Q: What surface of the target does this minibinder cover? The target is an ABC transporter from Actinomycetes, possibly just one domain of it, and the binder has 67 residues.

Target sequence: MTHEDDLRSWAKGSYTSEAGTELLLRAFGGRYAAVGNPWVHASGITPEGYTENAWIDFEALGEHANNGPYSGGERRFLLLAASLAEDVPVVLSEVVPGLDRQNLDLVLAAIAHAGGSHQHSDIDENDDGSMTLRPGYLDSLHPWPRSLRAV

Starting binder: MEYVELEIDGIPYLVPLTPSLPPEVREAAEAGGEDNRARAAFLLELVARRGNAYYQKFFIPIHRLRR

In silico complex, binder last:
């Protein structure tokens, strides 16, 4: 499996993990999701970019972002991805204003995904207090931006 | 420890029946009595009605148990 698909497969089933993983895959050319980062784990690594059992240690990501030599924009983005996926604290008023437009767009999509907005349904409350779902899911409140490379 | 096995959108999960479960999740599981399939059906109905996002933190994707 390509490393990107391997990471997505690992994250699948947890909206918060999916959101954090997509942030790392999409931002900065995918640099912070690549094999070689101390928070990225995988086996079966090939020169062609295939891996097995890949996963991201988002707690370690948060520690490295706080202590590492990143630009202020990189640090803020990495902390936000770690906080979204795991129990990594972040101060939103410090982080959010420091995002450029492209990264802000990604972060909005990630928050909408973590909240499950792509699987919300309209509902009706019946007279007995029970609920009836309307068919189909609503569109995501903020869909993932089109990638220049990935579709 | 008791578990309920369920599948959402093709992904299998284990749901541990711990004291920390939200009351509505525990009530849905208990409505199935001792029948794991009935427990799963009530949990799936709850998730479909309320959305999945909040309840996922109480569900363990089985593929992650391999490490």
């Amino acid at each position: 499996m390509t490393h990107e698909d391997d990471l997505r497969s690992w994250a699948k089933g947890s909206y918060t993990s999916e959101a954090g993983t997509e942030l790392l895959l999409r931002a900065f050319g995918g640099r912070y999701a690549a094999v070689g980062n101390p928070w990225v784990h995988a086996s079966g690594i090939t020169p062609e970019g295939y891996t097995e059992n890949a996963w991201i240690d988002f707690e370690a990501l948060g520690e490295h972002a706080n202590n590492g030599p990143y630009s202020g924009g990189e640090r803020r983005f990495l902390l936000l991805a770690a906080s979204l996926a795991e129990d990594v604290p972040v101060v939103l008023s410090e982080v959010v204003p420091g995002l450029d437009r492209q990264n802000l767009d990604l972060v909005l999509a990630a928050i909408a995904h973590a909240g499950g907005s792509h699987q919300h349904s309209d509902i009706d409350e019946n007279d007995d207090g029970s609920m009836t779902l309307r068919p189909g899911y609503l569109d995501s409140l903020h869909p993932w931006p089109r990638s220049l490379r990935a579709v | 420890m008791e578990y309920v096995e369920l599948e959402i959108d093709g992904i299998p999960y284990l749901v541990p029946l711990t004291p920390s479960l939200p009351p509505e999740v525990r009530e849905a599981a208990e409505a199935g009595g001792e029948d794991n399939r009935a427990r799963a059906a009530f949990l799936l109905e709850l998730v479909a009605r309320r959305g999945n996002a909040y309840y996922q933190k109480f569900f363990i994707p089985i593929h992650r148990l391999r490490r």

A: It covers a patch of loops and helices, centred on the target's stretch from Trp10 to Ser17 and extending to its Gly115 and Gln119. All structures here, and all verdicts on whether binding rises, falls or holds, are computed rather than measured. Each variant edits the best binder so far, called the parent.

Q: Does R49E+R64L improve the fit to the target?

A: No, predicted binding worsens sharply. Binder Arg64 normally rests against target Trp10 and hydrogen-bonds to Ser17 and the backbone of Trp10 and Ala11, while binder Arg49 only grazes target Ile123. The variant cannot be placed reliably. Leucine's inability to form those bonds may matter, but the edits are not separated.

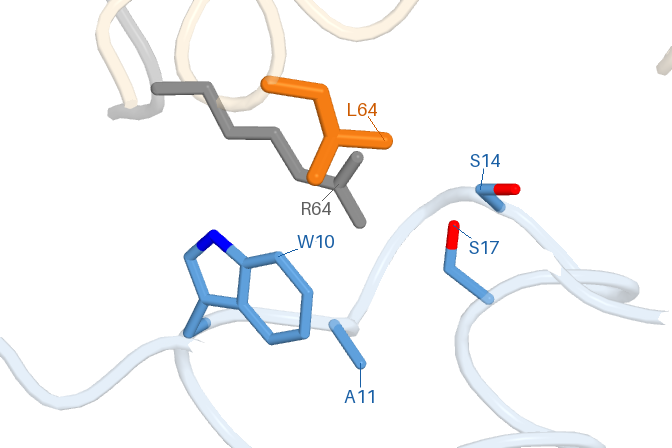
R64L beside target Trp10, Ala11, Ser14 and Ser17, with the old side chain gray, the new one orange and target residues blue. Here and below, any dashes link polar atoms that lie close in one sampled model; the discussion ignores those that don't recur across predictions.

Q: Does Y13N compromise binding relative to the parent?

A: Yes, binding is predicted to weaken. Tyr13, on the binder's second strand, lies against target Gly13 and hydrogen-bonds to its backbone. With asparagine no dependable pose emerges, perhaps because it is too short to cover that exposed backbone.

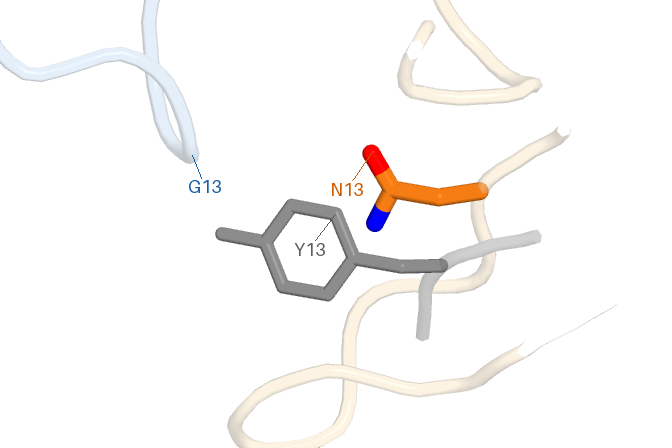
Y13N beside target Gly13.

Q: What does H63D do to binding?

A: It weakens predicted binding. His63, in the binder's fourth helix, hydrogen-bonds to the backbone of target Lys12. The variant's placement is uncertain, but a short, negative aspartate probably cannot reproduce that bond.

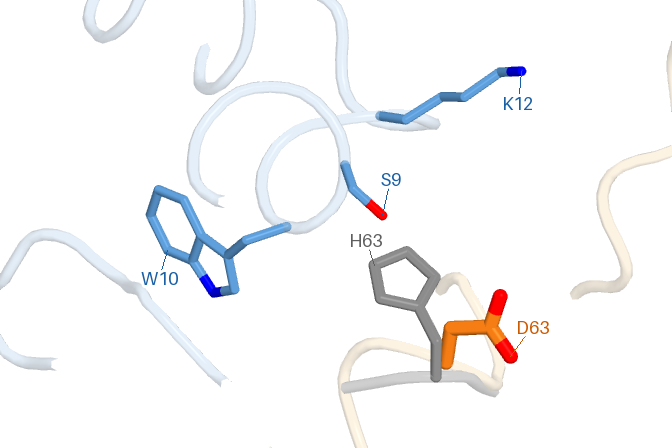
H63D near target Ser9, Trp10 and Lys12.

Q: Does A48E+Q56F make the surfaces more complementary?

A: No, modelled binding is far worse, with no trustworthy pose. Gln56, in the binder's third helix, hydrogen-bonds to the backbone of target Gly13 and Tyr15, while binder Ala48 skims target Leu133. Either the bulky ring or the added charge could be responsible.

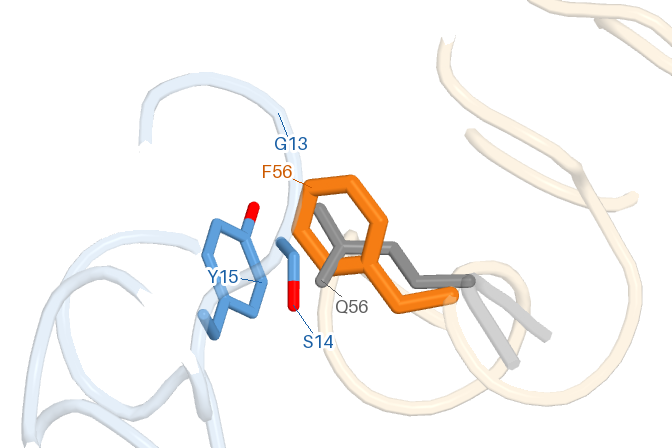
Q56F overlaid on the parent's pose, with target Gly13, Ser14 and Tyr15.

Q: Does R67Y cost any binding?

A: No, it is a large predicted improvement, and this variant becomes the parent. Arginine at the binder's tip has no lasting contact, whereas tyrosine nestles against target Trp10, Asn53 and Trp55. Its ring plausibly suits those broad tryptophan surfaces. The pose shifts, and binder Ile11 and Asn52 stop packing against target Gly13 and Tyr15, respectively.

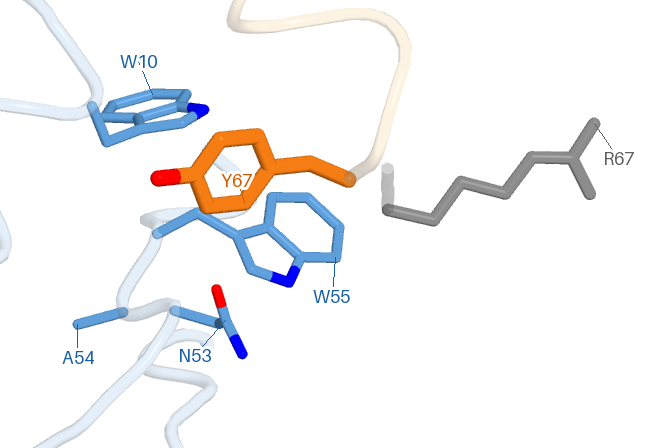
R67Y with target Trp10, Asn53, Ala54 and Trp55.

Q: How does A53V+R64S affect binding?

A: It greatly weakens computed binding. Valine in the binder's third helix keeps alanine's contact with target Tyr15 and adds Gly115. Binder Ser64 makes a backbone hydrogen bond to target Trp10, but lacks arginine's packing there and its bond to Ser17. Binder Tyr67 also leaves target Trp10 and Asn53, suggesting that the disturbance spreads.

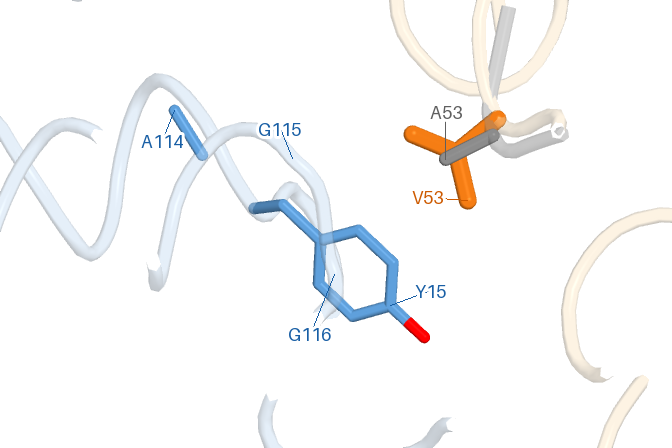
A53V with target Tyr15, Ala114, Gly115 and Gly116.

Q: Does T18D+Y67R improve the interface?

A: No, predicted binding worsens. Binder position 18, in a loop, makes no persistent contact either way. Restoring arginine at the tip removes the packing against target Trp10, Asn53 and Trp55, which seems the likelier cause.

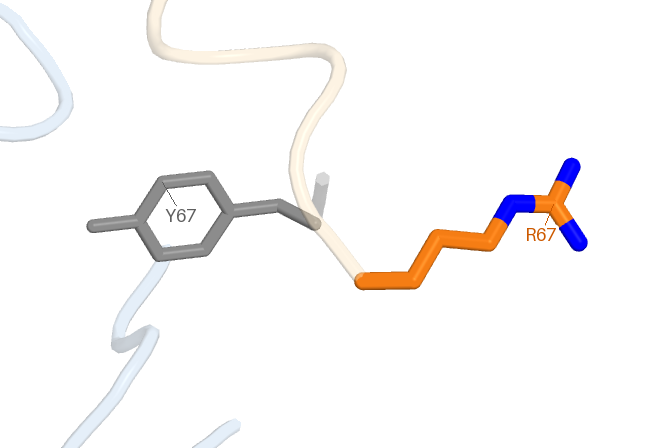
Y67R with the parent overlaid on the new pose and no target residue close enough to draw.

Q: Does A53E+R66E compromise binding?

A: Yes, severely, in the prediction. The parent's Ala53 sits against target Tyr15, and its Arg66 hydrogen-bonds to target Asn53. No convincing pose remains. Glutamate may crowd the first site or fail to replace the donor at the second.

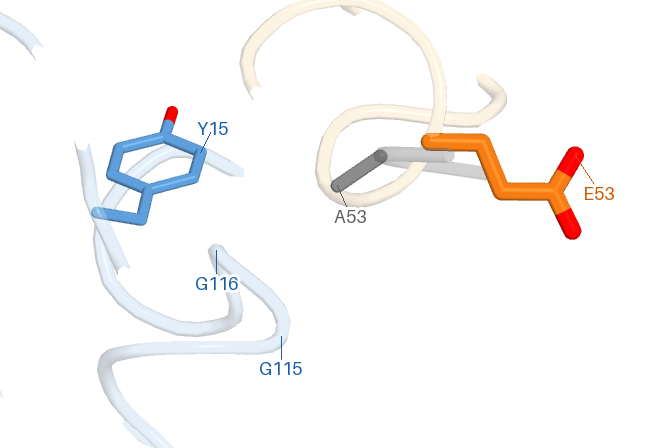
A53E near target Tyr15, Gly115 and Gly116.

Q: What does R50S+K57R do?

A: It strengthens predicted binding, and both edits carry forward. Ser50, in the binder's second helix, touches target Ile123 as arginine does. Binder Lys57's salt bridge to target Asp87 fades to a glancing contact with Arg57, so the contacts do not explain the gain.

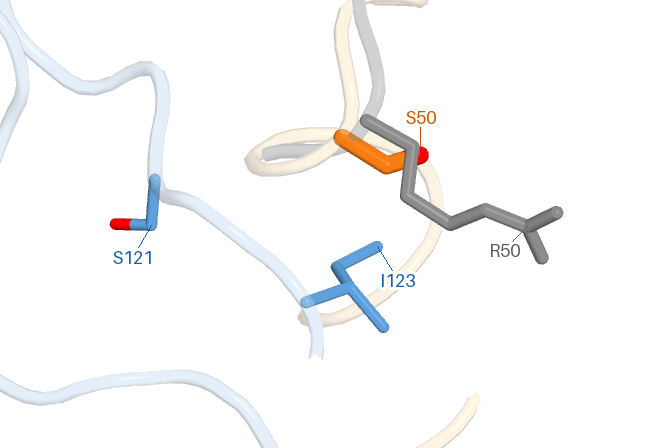
R50S beside target Ser121 and Ile123.

Q: Does Y13R+Q56M improve complementarity?

A: No, modelled binding is about unchanged. Binder Arg13 preserves tyrosine's packing and backbone bond at target Gly13, consistent with length mattering there. Binder Met56 loses glutamine's bonds to the target backbone and only brushes Tyr15, so those bonds appear dispensable in this pairing. The parent stays.

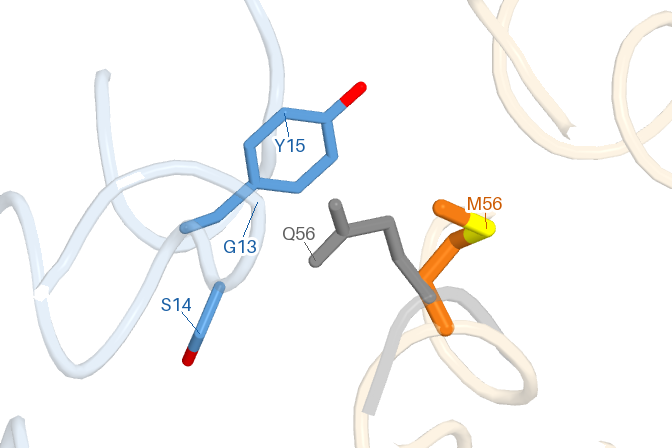
Q56M with target Gly13, Ser14 and Tyr15.

Q: Does S50F+R64N set binding back?

A: Yes, predicted binding falls steeply, and the binder has no reliable placement. Phenylalanine adds bulk where binder Ser50 meets target Ile123, while asparagine probably lacks binder Arg64's reach to target Trp10 and Ser17. Either could contribute.

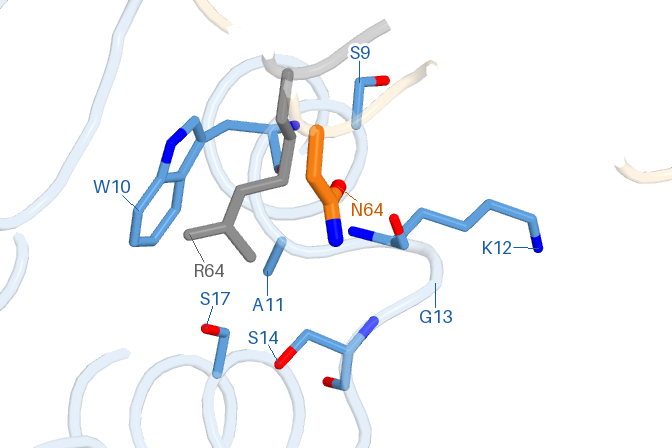
R64N overlaid on the parent's pose, with target Ser9 through Ser14 and Ser17.

Q: What happens to binding with D9R+R66Q?

A: Nothing notable; it is predicted to hold steady, and the parent is kept. The binder's loop residue Asp9 hydrogen-bonds to target Gln119 and Tyr137, and arginine bonds to target Gln119 and Tyr15 instead. These neutral polar partners seem to accept either charge. Binder Gln66 gives up only a faint touch on target Asn53.

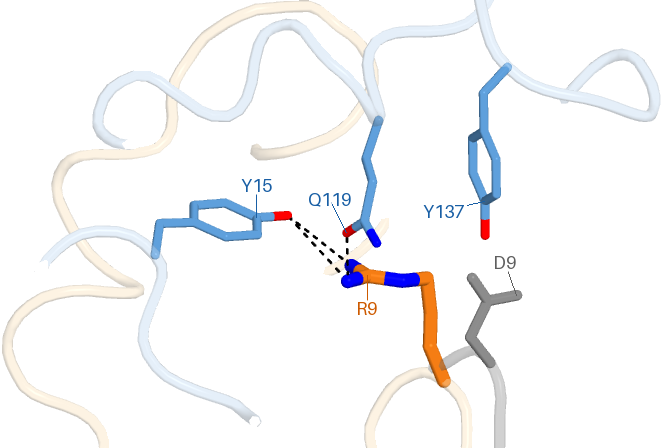
D9R with target Tyr15, Gln119 and Tyr137.

Q: Does H63A+R64T give a better fit?

A: No, computed binding is much worse, with no credible pose. The parent's His63 and Arg64 both lean on target Trp10, and hydrogen-bond to the target's Lys12 backbone and Ser17, respectively. Smaller side chains presumably leave that patch uncovered.

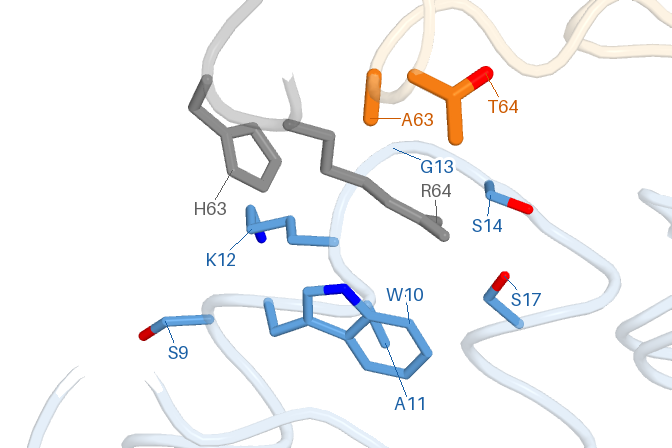
H63A+R64T overlaid on the parent's pose, with target Ser9 through Ser14 and Ser17.

Q: Does A53I+R57T compromise binding?

A: Yes, the predicted loss is large. Binder Ile53 keeps alanine's contact with target Gly115 but loses Tyr15, and binder Thr57 drops arginine's light touch on target Asp87. A branched side chain may fit poorly where alanine sits, though removing the positive charge could also matter.

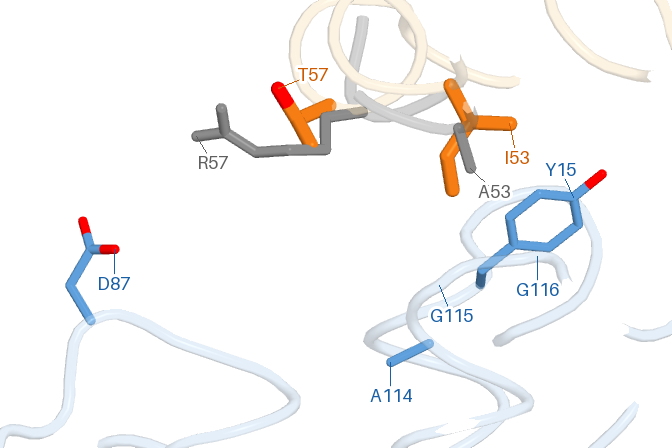
A53I+R57T with target Tyr15, Asp87 and Ala114 through Gly116.

Q: What does R49Q+Y67L do to binding?

A: It weakens modelled binding greatly. Binder Gln49 retains arginine's hydrogen bonds to target Ser121 and its packing against Ser121, Leu133 and Tyr137, but loses a bond to the Gly136 backbone. Binder Leu67 makes none of tyrosine's contacts, hinting that hydrophobicity alone is insufficient at the tip. Neither edit can take the blame alone.

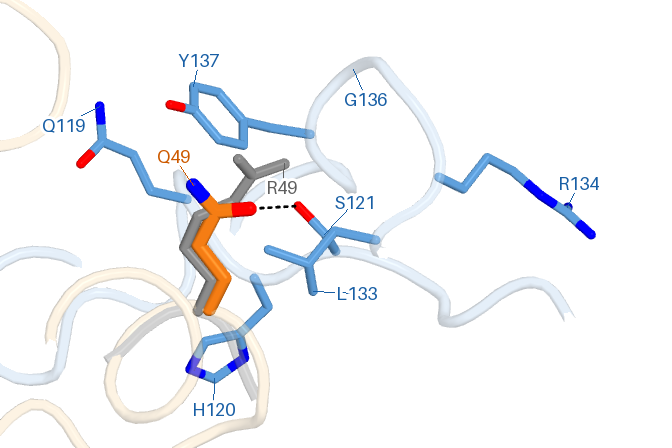
R49Q with target Gln119 through Ser121, Leu133, Gly136 and Tyr137.

Q: Does R64N alone improve the interface?

A: No, predicted binding drops sharply. Asparagine hardly reaches target Trp10 and loses the bond to Ser17. Binder Tyr67 also comes away from target Trp10, Asn53 and Trp55. This edit isolates binder Arg64, and suggests that it both grips the target and positions the tip.

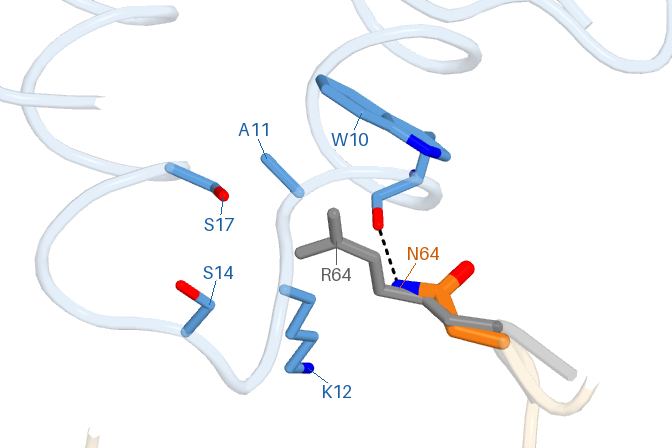
R64N with target Trp10, Ala11, Lys12, Ser14 and Ser17.

Q: Does Y13D+H63R cost binding relative to the parent?

A: Yes, heavily, by the prediction, and the pose is unresolved. Aspartate puts a short side chain where binder Tyr13 covers target Gly13. Arginine replaces binder His63's compact ring against target Trp10 and Lys12. Both may disturb the fit along this stretch.

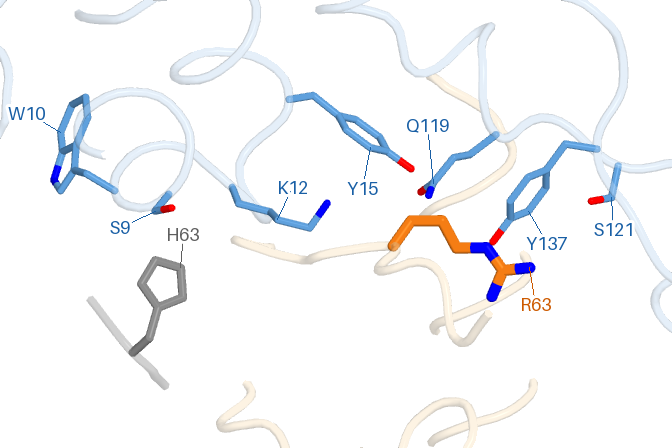
H63R overlaid on the parent's pose, with target residues including Ser9, Trp10, Lys12 and Tyr15.

Q: How does E45M+L46I affect binding?

A: It strengthens predicted binding, and both edits are kept. In the binder's second helix, the partners stay the same: position 45 meets target Leu133, and position 46 meets target Ile123, Met131 and Leu133. Methionine plausibly suits this greasy strand surface better than glutamate, although isoleucine's shape may contribute. Binder Arg64 also regains its bonds to the backbone of target Trp10 and Ala11.

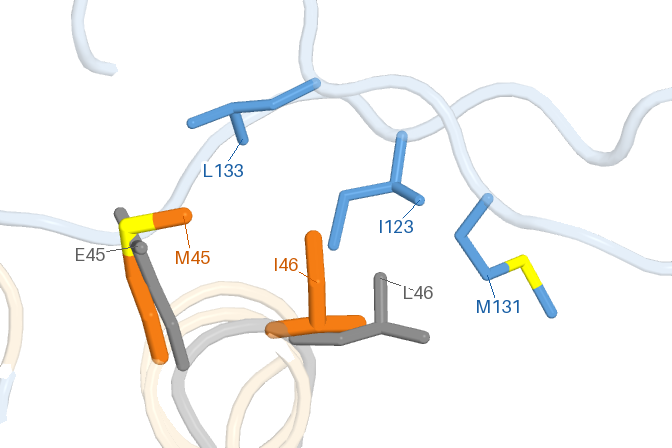
E45M+L46I with target Ile123, Met131 and Leu133.

Q: Which design comes out best overall?

A: The one carrying E45M+L46I+R50S+K57R+R67Y. It is predicted to bind far better than the start, and its interface is modelled with confidence.

Final binder: MEYVELEIDGIPYLVPLTPSLPPEVREAAEAGGEDNRARAAFLLMIVARSGNAYYQRFFIPIHRLRY

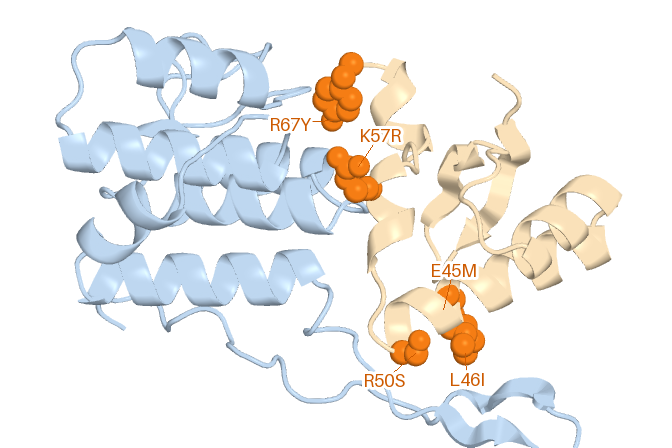
The whole final complex, with the target pale blue, the binder pale orange and side chains that differ from the start as orange spheres.

Q: What does this target want from a binder?

A: The predictions favor a cluster around target Trp10. That means tyrosine at binder position 67, reaching target Asn53 and Trp55 too; arginine at binder position 64, bonding to target Ser17 and nearby backbone; and histidine at binder position 63, bonding to the target's Lys12 backbone. They also favor a long side chain at binder position 13, over target Gly13.

Paired edits give less certain support for hydrophobic side chains at binder positions 45 and 46, a small alanine at 53, and serine at 50 together with arginine at 57, which ends up salt-bridged to target Asp87. Binder Arg49 adds bonding and packing around target Ser121. Binder positions 9, 56 and 66 tolerate some changes.

The predictions argue against shortening binder Arg64 or Tyr13, making His63 acidic and, more tentatively, enlarging Ala53 or replacing Tyr67 with a non-aromatic residue.